Interviewer: The target is an OmpR/PhoB-type domain-containing protein from the Microgenomates group: MDQQTLLTIGKRLKELEKLFNNLSIADINNQSKLRGKNKILLDHFENNKSKIINKDEIAEIIWDNPDVTDWAINQVISRFRKKLKKLGINPKRLETINNRGYMWN

The starting binder is a nanobody: QVQLQESGGGLVQAGGSLRLSCAASGTIANVRYSGWYRQAPGKQREWVAGILSRGRTNYADFVKGRFTISRDNAKNTVFLQMNSLKPEDTAVYYCNRLIIIGGEYYWPWGKGTQVTVSS

Predicted structure:
């Protein structure tokens, strides 16, 4: 198998992965598999792909309060990543941006 | 149930201004976030501006001080004042809100309003 064929296969696999991720998110929403804080986070991140969302914004959307402790925010994000993994969604889609917040890809 | 409707779009020359409005109908109780987004043909929808429940605003880098998001809570309306418009601002503009009613989460989208900026 020549290198051009391998590059084409790699490109097609990436395209299929992207489609599969989008279908998985739609399925989760249609079946109401997320509730509470996790649903808020997923919907907000999905609506704001590639935006860096700082901890103050997370605190305001979750608790209506920007003065929530970093520990509480970190716990919510940690539980969100664990829930994504249980649902078969790659938790690396939520990237921590050092000293700025989080970005959903 | 909440329905959002954008208005105020249209055709404008480069350098001009438009003011978009996003009116909400239905019961509005706990609005945690309101945002403006835009989508040009063949491109992904991108975030433009947001306003949080306590009035904090933020903007995409490409806005560069040209747009201002604001709201009138008494009328359940969110605005986007767009100044110094450029042809690359041409897109359908959508509003979206995060609303909590009875402990349930809703993320309604408007149907969009066309903004066209001629050179």
């Amino acid at each position: 198998m020549d290198q051009q064929t391998l590059l084409t296969i790699g490109k097609r696999l990436k395209e299929l992965e992207k489609l599969f991720n989008n279908l998985s998110i739609a399925d989760i929403n249609n079946q109401s598999k997320l509730r509470g804080k996790n649903k808020i986070l997923l919907d907000h991140f999905e609506n704001n792909k590639s935006k860096i969302i700082n901890k103050d914004e997370i605190a305001e959307i979750i608790w209506d309060n920007p003065d929530v402790t970093d520990w509480a925010i970190n716990q919510v994000i940690s539980r969100f990543r664990k829930k994504l993994k249980k649902l078969g969604i790659n938790p690396k889609r939520l990237e921590t941006i050092n000293n700025r917040g989080y970005m959903w890809n | 149930q909440v329905q959002l409707q954008e208005s105020g779009g249209g055709l404008v020359q480069a350098g001009g201004s438009l003011r978009l409005s996003c009116a909400a109908s239905g019961t509005i109780a706990n609005v945690r976030y309101s945002g403006w987004y835009r989508q040009a043909p063949g491109k992904q929808r991108e975030w433009v501006a947001g306003i949080l429940s306590r009035g904090r605003t933020n903007y995409a880098d490409f806005v560069k001080g040209r747009f201002t998001i604001s709201r009138d809570n008494a009328k359940n309306t969110v605005f986007l004042q767009m100044n110094s418009l450029k042809p690359e601002d041409t897109a359908v503009y959508y509003c979206n809100r995060l609303i909590i009613i009875g402990g349930e989460y809703y993320w309604p989208w408007g149907k969009g309003t066309q903004v066209t900026v001629s050179s």

With residues numbered sequentially along each chain, rather than by an antibody scheme, how does it sit?

Designer: It lies against a largely helical surface. In the binder's CDR1, Arg32 reaches the backbone of target Ile61 and Ile62, and Tyr33 meets His44. CDR2 faces the target's acidic Glu57, Glu60 and Asp64, while CDR3 covers Ile40, Asp43, His44 and Ile61. From the framework, Tyr37, Trp47 and Trp109 meet target Asn48, Lys51 and Asn47, respectively. Every structure and binding outcome here is computed from a modeled interface, not measured.

Interviewer: Take R32T. The binder's Arg32 hydrogen-bonds to that backbone and rests against target Asp64. Is the swap expected to enhance or reduce affinity?

Designer: It is expected to reduce it sharply, and no reliable binding pose emerges. Threonine is probably too short to reach those backbone atoms, and it brings no positive charge to an acidic neighborhood. The start remains our working design, the one each swap is made on and compared with.

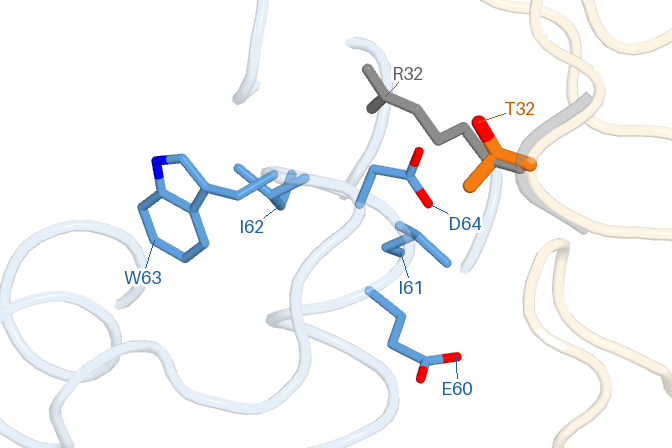
R32T overlaid on the earlier pose near target Ile61, Ile62 and Asp64, with the old side chain gray, the new one orange and target residues blue. The close-ups each come from a single predicted structure, whose polar contacts are dashed; the discussion ignores those that don't recur across predictions.

Interviewer: Neither Ile100 nor Glu104 in CDR3 keeps a steady hold on the target. How would I100W with E104Q change the interaction?

Designer: It would weaken it greatly, the prediction says, leaving the placement uncertain. Lost contacts don't explain that. A bulky tryptophan might crowd the loop, but this design can't separate the two swaps. Both are dropped.

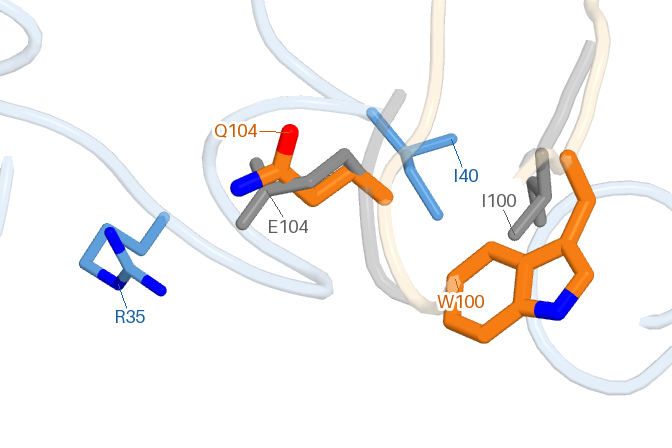
I100W and E104Q overlaid on the earlier pose, with target Arg35 and Ile40.

Interviewer: Asn96, at the base of CDR3, only grazes target Asn47. Would N96T tighten or loosen the predicted grip?

Designer: Loosen it considerably, with no dependable pose, so asparagine stays. So faint a contact hardly accounts for that. Perhaps Asn96 supports the loop's shape in a way that branched threonine cannot.

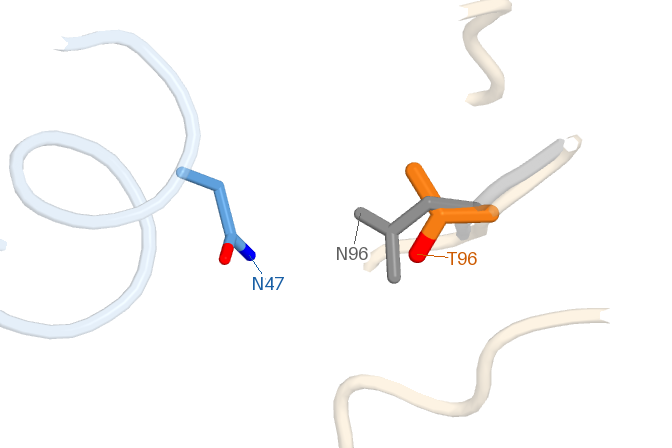
N96T beside target Asn47, superimposed on the earlier pose.

Interviewer: Now R32F with R54H. Arg32 has its backbone hydrogen bonds, and Arg54 in CDR2 leans on target Glu60 and Pro66. Would this variant hurt the grip?

Designer: Yes, predicted binding is far weaker, and the model can't place the binder with confidence. Phenylalanine's ring can't donate those hydrogen bonds, and histidine is mostly uncharged. Either loss could matter beside an acidic patch, so both arginines stay.

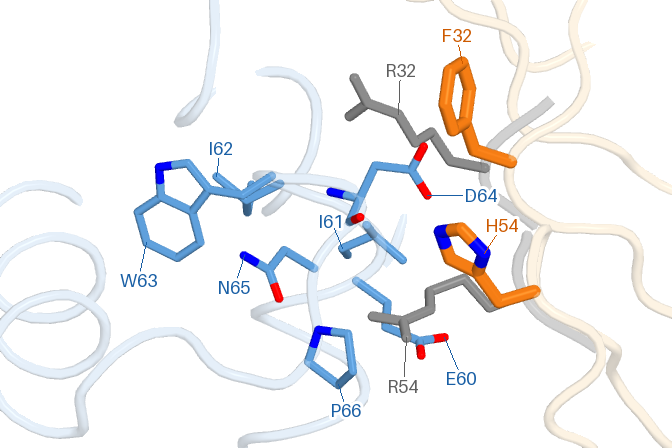
R32F and R54H overlaid on the earlier pose, along target Glu60 through Pro66.

Interviewer: Describe the change in predicted affinity from R54V alone, at that same Glu60 and Pro66 contact.

Designer: It falls steeply, without a trustworthy pose. Valine lacks arginine's reach and charge, which suggests that one or both matter here. The working design is still the start.

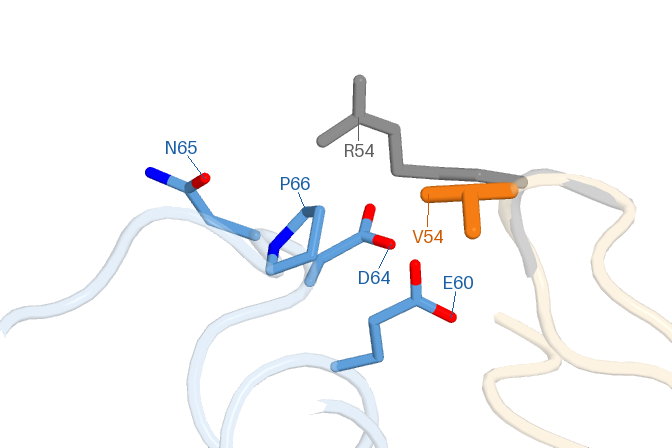
R54V superimposed on the earlier pose, near target Glu60, Asp64 and Pro66.

Interviewer: Asn58 in CDR2 hydrogen-bonds to target Glu57, and Tyr105 in CDR3 lies against Gly36 and Ile40. Is N58I with Y105A expected to enhance or reduce affinity?

Designer: It is expected to enhance it, and this becomes the working design. Ile58 rests against Glu57 without the hydrogen bond, while Ala105 keeps the Ile40 contact and gives up Gly36. A smaller side chain may let CDR3 settle more comfortably, though neither swap can take the credit alone.

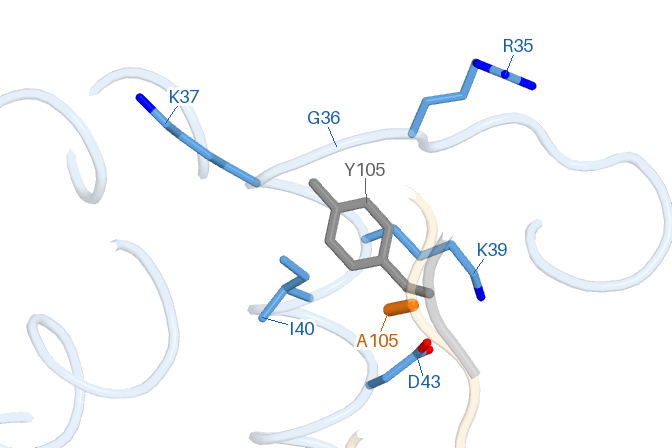
Y105A with target Gly36, Lys39 and Ile40.

Interviewer: How would R32S with S53T change the interaction? Arg32 still holds the target backbone, and Ser53 in CDR2 hydrogen-bonds to target Asp64.

Designer: It would weaken it badly in the model, which finds no convincing pose. Threonine retains a hydroxyl, whereas serine has little of arginine's reach. I suspect position 32, although the pairing leaves that open. Neither swap is kept.

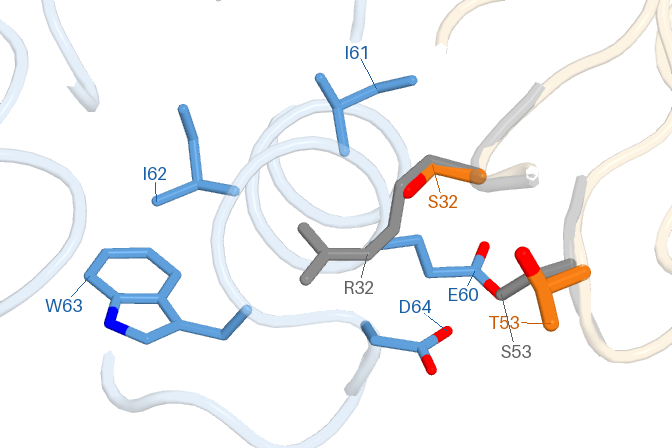
R32S and S53T overlaid on the earlier pose, near target Ile61, Ile62 and Asp64.

Interviewer: And R32I alone, facing the same Ile61, Ile62 and Asp64? Would it tighten or loosen the predicted grip?

Designer: Loosen it drastically, leaving the pose unresolved, so Arg32 stays. The neighboring isoleucines might suggest a hydrophobic partner, but arginine bonds to their polar backbone. An isoleucine side chain can't do that.

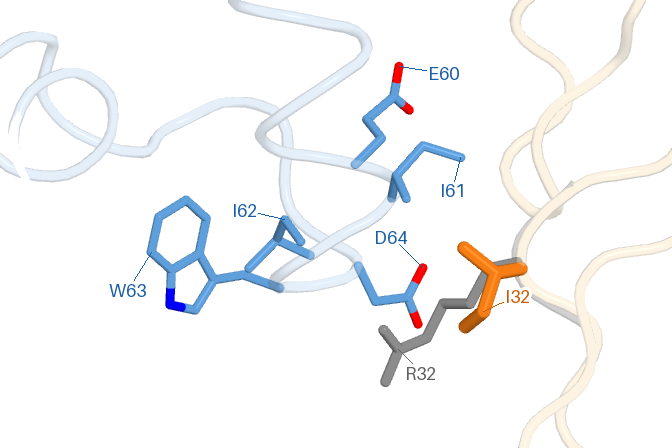
R32I superimposed on the earlier pose, beside target Ile61, Ile62 and Asp64.

Interviewer: Leu52 in CDR2 sits against target Glu57 and Glu60. Would the L52F variant hurt the grip?

Designer: No, it is predicted to improve it, and Phe52 joins the working design. The ring meets the same glutamates, plausibly covering more of their nonpolar stems. Elsewhere, Arg32 now nestles against target Ile61 and the backbone of Ala105 hydrogen-bonds to target Lys39, while Arg54 leaves Pro66. The benefit may partly reflect that wider adjustment.

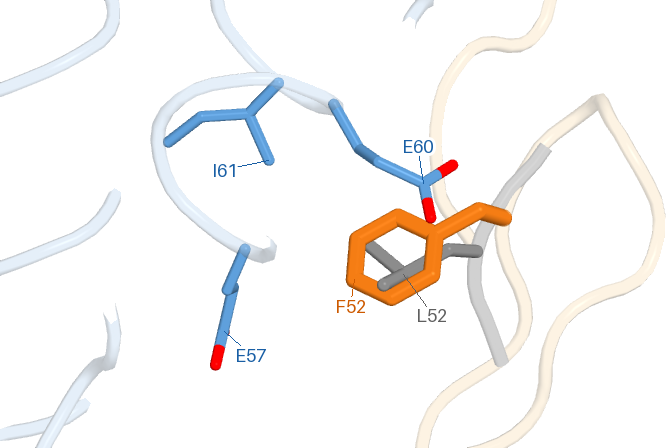
L52F with target Glu57, Glu60 and Ile61.

Interviewer: Describe the change in predicted affinity from S53Y, which replaces the serine bonded to target Asp64.

Designer: It falls, so serine stays. Tyr53 touches Asp64 but makes no hydrogen bond, and the Ala105 bond to Lys39 disappears too. Tyrosine probably carries its hydroxyl too far out to do serine's job.

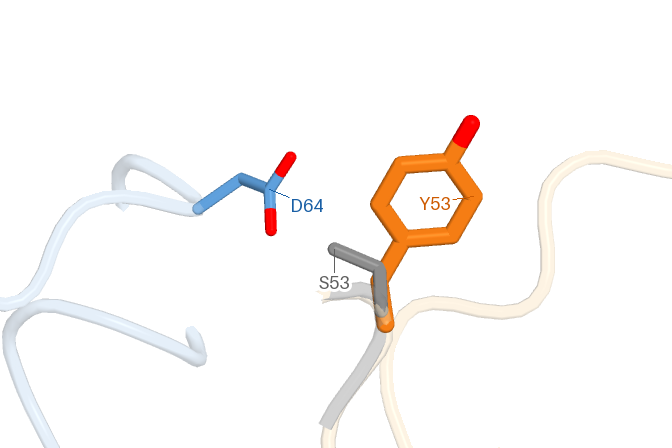
S53Y beside target Asp64.

Interviewer: Phe52 rests on target Glu57 and Glu60, and Ala105 touches Ile40 and bonds to Lys39. Is F52Y with A105Y expected to enhance or reduce affinity?

Designer: It is expected to reduce it, and both are set aside. Tyr52 adds a contact with target Ile61, and the binder's Tyr37 picks up Asn47. Tyr105 still touches Ile40 but loses the Lys39 bond. That fits a preference for something small at 105, though the added hydroxyl at 52 could also be responsible.

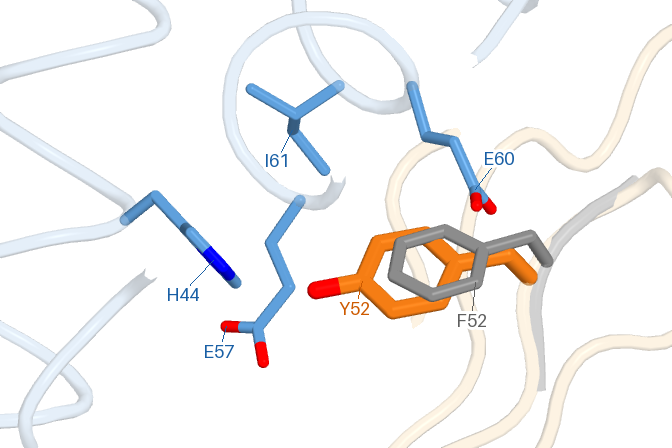
F52Y among target His44, Glu57, Glu60 and Ile61.

Interviewer: The binder's Glu104 just brushes target Arg35. How would E104D change the interaction?

Designer: It likely wouldn't change predicted binding, so Glu104 stays. Asp104 does form a salt bridge with Arg35. At the edge of an interface, competition from water and the cost of ordering flexible side chains may cancel such a gain.

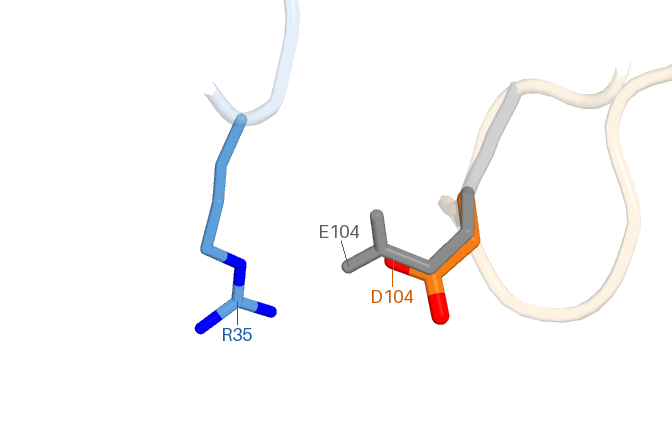
E104D beside target Arg35.

Interviewer: Would A105R tighten or loosen the predicted grip, given alanine's contact with target Ile40 and its backbone bond to Lys39?

Designer: Loosen it severely, and no credible pose remains. Arginine would put bulk and positive charge near the target's Arg35, Lys37 and Lys39, so crowding and repulsion are both plausible. We keep alanine.

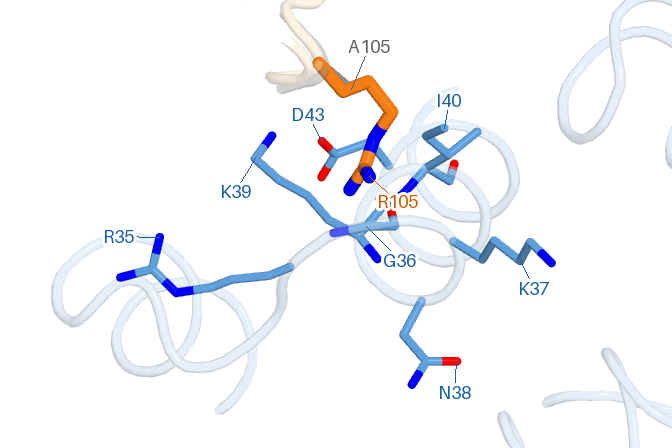
A105R overlaid on the earlier pose, near target Arg35, Lys37, Lys39 and Ile40.

Interviewer: Would E104Q by itself hurt the grip, neutralizing the glutamate that skims target Arg35?

Designer: No, predicted binding should hold steady, and the working design is unchanged. Gln104 has no lasting target contact, and the Ala105 bond to Lys39 goes, so neither interaction seems essential. This also casts suspicion on I100W in the earlier pair, although that was a different background.

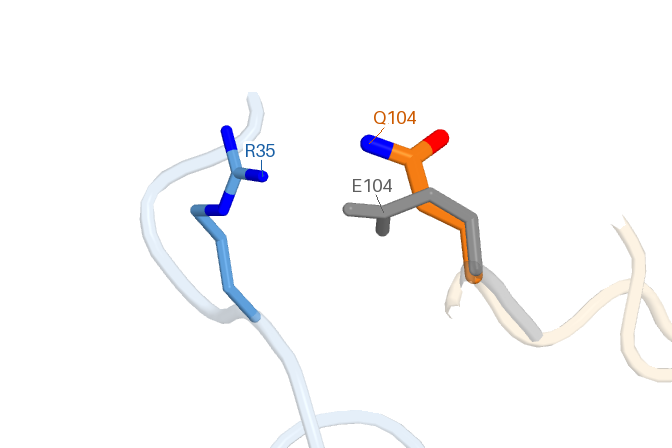
E104Q with target Arg35.

Interviewer: Ile58 now only lightly touches target Lys51 and Glu57, as Glu104 does Arg35. Describe the change in predicted affinity from I58F with E104K.

Designer: It falls a long way, with no firm pose, so neither is kept. Lysine could be repelled by Arg35, even though a neutral residue is tolerated there, or phenylalanine could be too bulky at 58. The pair doesn't tell us which.

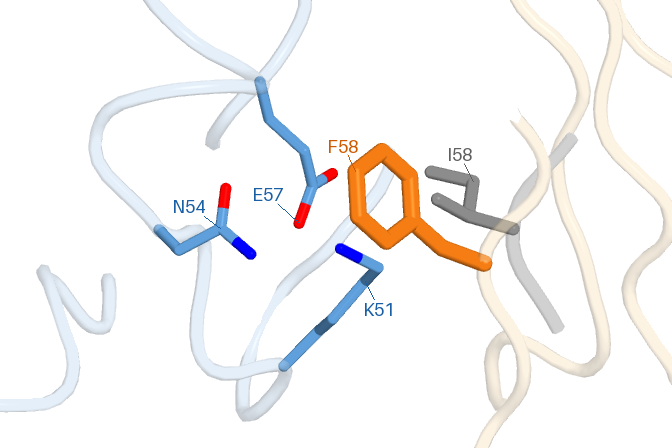
I58F near target Lys51, Asn54 and Glu57.

Interviewer: Is R32Y with I58L expected to enhance or reduce affinity? Arg32 lies against target Glu60, Ile61 and Asp64 while making its backbone bonds, and Ile58 skims Lys51 and Glu57.

Designer: It is expected to reduce it greatly, and the binder has no reliable placement. Tyrosine's hydroxyl is probably a poor substitute for arginine's charged, hydrogen-bonding tip. That matches the other swaps at 32, though I58L may contribute. Both are dropped.

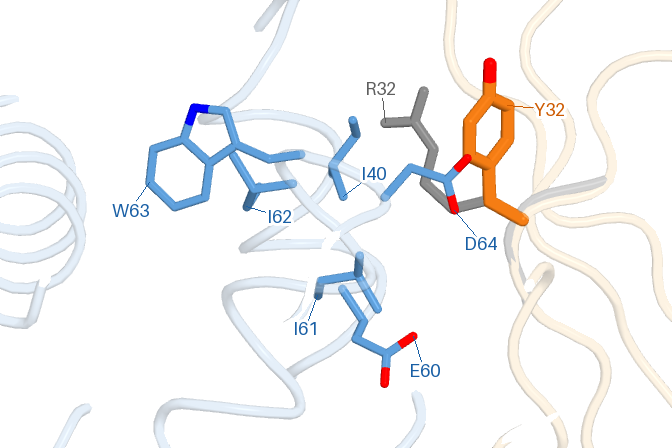
R32Y superimposed on the earlier pose, near target Glu60, Ile61, Ile62 and Asp64.

Interviewer: Trp107 in CDR3 lies against target Asp43 and His44. How would W107Y change the interaction?

Designer: It would strengthen it, by prediction, and Tyr107 enters the working design. It keeps both contacts, reaches target Asn47, and hydrogen-bonds to His44 and Asn48. The binder's Ile100 also meets Ile40, and Trp109 bonds to Asn47, while Arg32's packing against Ile61 and the Ala105 bond to Lys39 are lost. A slimmer ring with a hydroxyl appears to suit this polar stretch of helix.

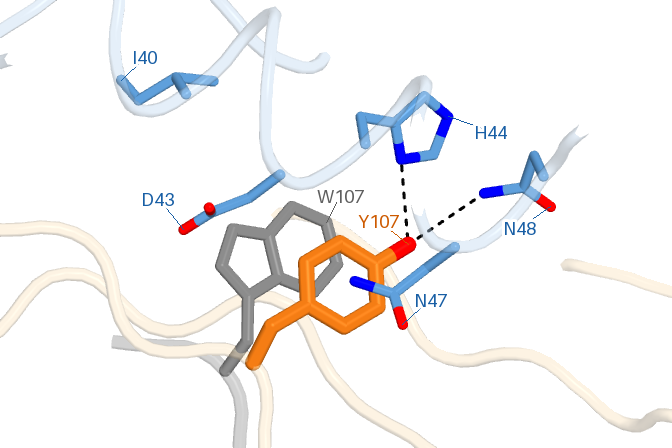
W107Y with target Asp43, His44, Asn47 and Asn48.

Interviewer: Phe52 now spans target Glu57, Glu60 and Ile61. Would F52A tighten or loosen the predicted grip?

Designer: Loosen it dramatically, leaving no well-defined pose. A methyl group probably leaves a gap where leucine offers some cover and phenylalanine more. Phe52 stays.

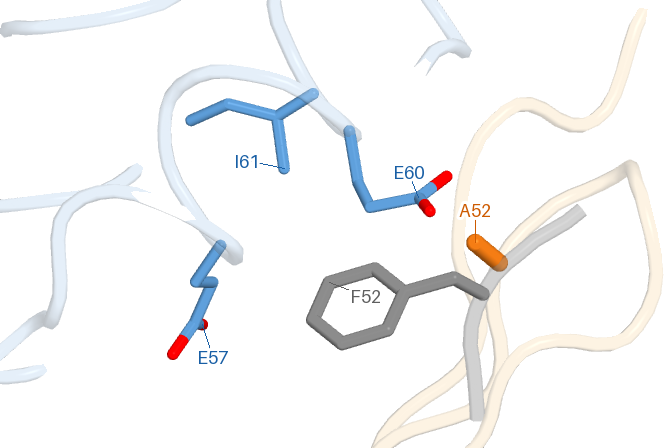
F52A with target Glu57, Glu60 and Ile61.

Interviewer: Would the Y107G variant hurt the grip? That tyrosine covers target Asp43, His44 and Asn47 and bonds to His44 and Asn48.

Designer: Yes, it would weaken predicted binding enormously, and the pose becomes uncertain. Glycine removes both ring and hydroxyl, and may make the loop floppier as well. We keep Tyr107.

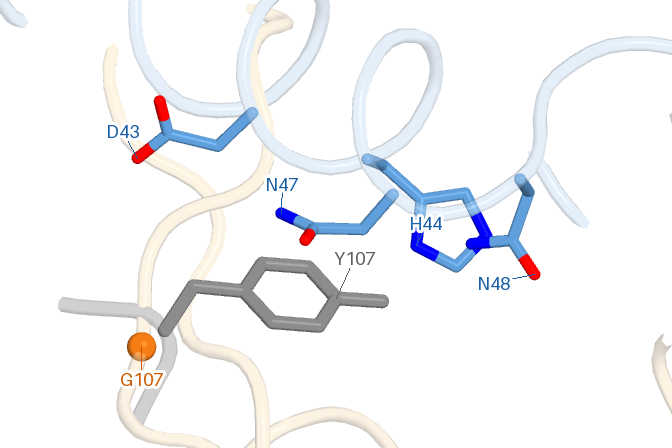
Y107G overlaid on the earlier pose, with target Asp43, His44, Asn47 and Asn48.

Interviewer: Which design comes out best overall?

Designer: The one carrying L52F, N58I, Y105A and W107Y. Its modeled interface is confident, and it is predicted to bind far better than the start. That model also shows salt bridges from the binder's Arg56 to target Glu60 and from Glu104 to target Arg35.

Its sequence is: QVQLQESGGGLVQAGGSLRLSCAASGTIANVRYSGWYRQAPGKQREWVAGIFSRGRTIYADFVKGRFTISRDNAKNTVFLQMNSLKPEDTAVYYCNRLIIIGGEAYYPWGKGTQVTVSS

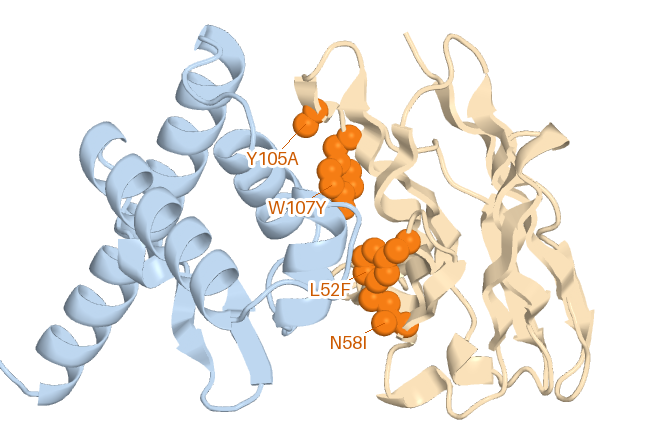
The whole final complex, with the target pale blue, the binder pale orange and side chains that differ from the start as orange spheres.

Interviewer: So what does this target want from a binder?

Designer: Along the target's stretch from Glu57 to Asp64, the predictions favor arginine at binder position 32 to reach the exposed backbone, phenylalanine at 52 for broad packing, and a small serine at 53 to bond with Asp64. They also favor keeping Arg54 and Asn96, though the final contacts don't explain why.

Against target Asp43, His44, Asn47 and Asn48, they favor tyrosine at 107, which both packs and hydrogen-bonds, alongside the framework's Tyr37 and Trp109. Alanine at 105 and isoleucine at 58 are favored as a pair. Position 104 accepts glutamate, aspartate or glutamine, and a salt bridge there brings no clear predicted gain.

They argue against replacing Arg32, stripping the rings from 52 or 107, putting a large ring at 53, or bringing a long, positive side chain to 105, beside the target's own basic residues.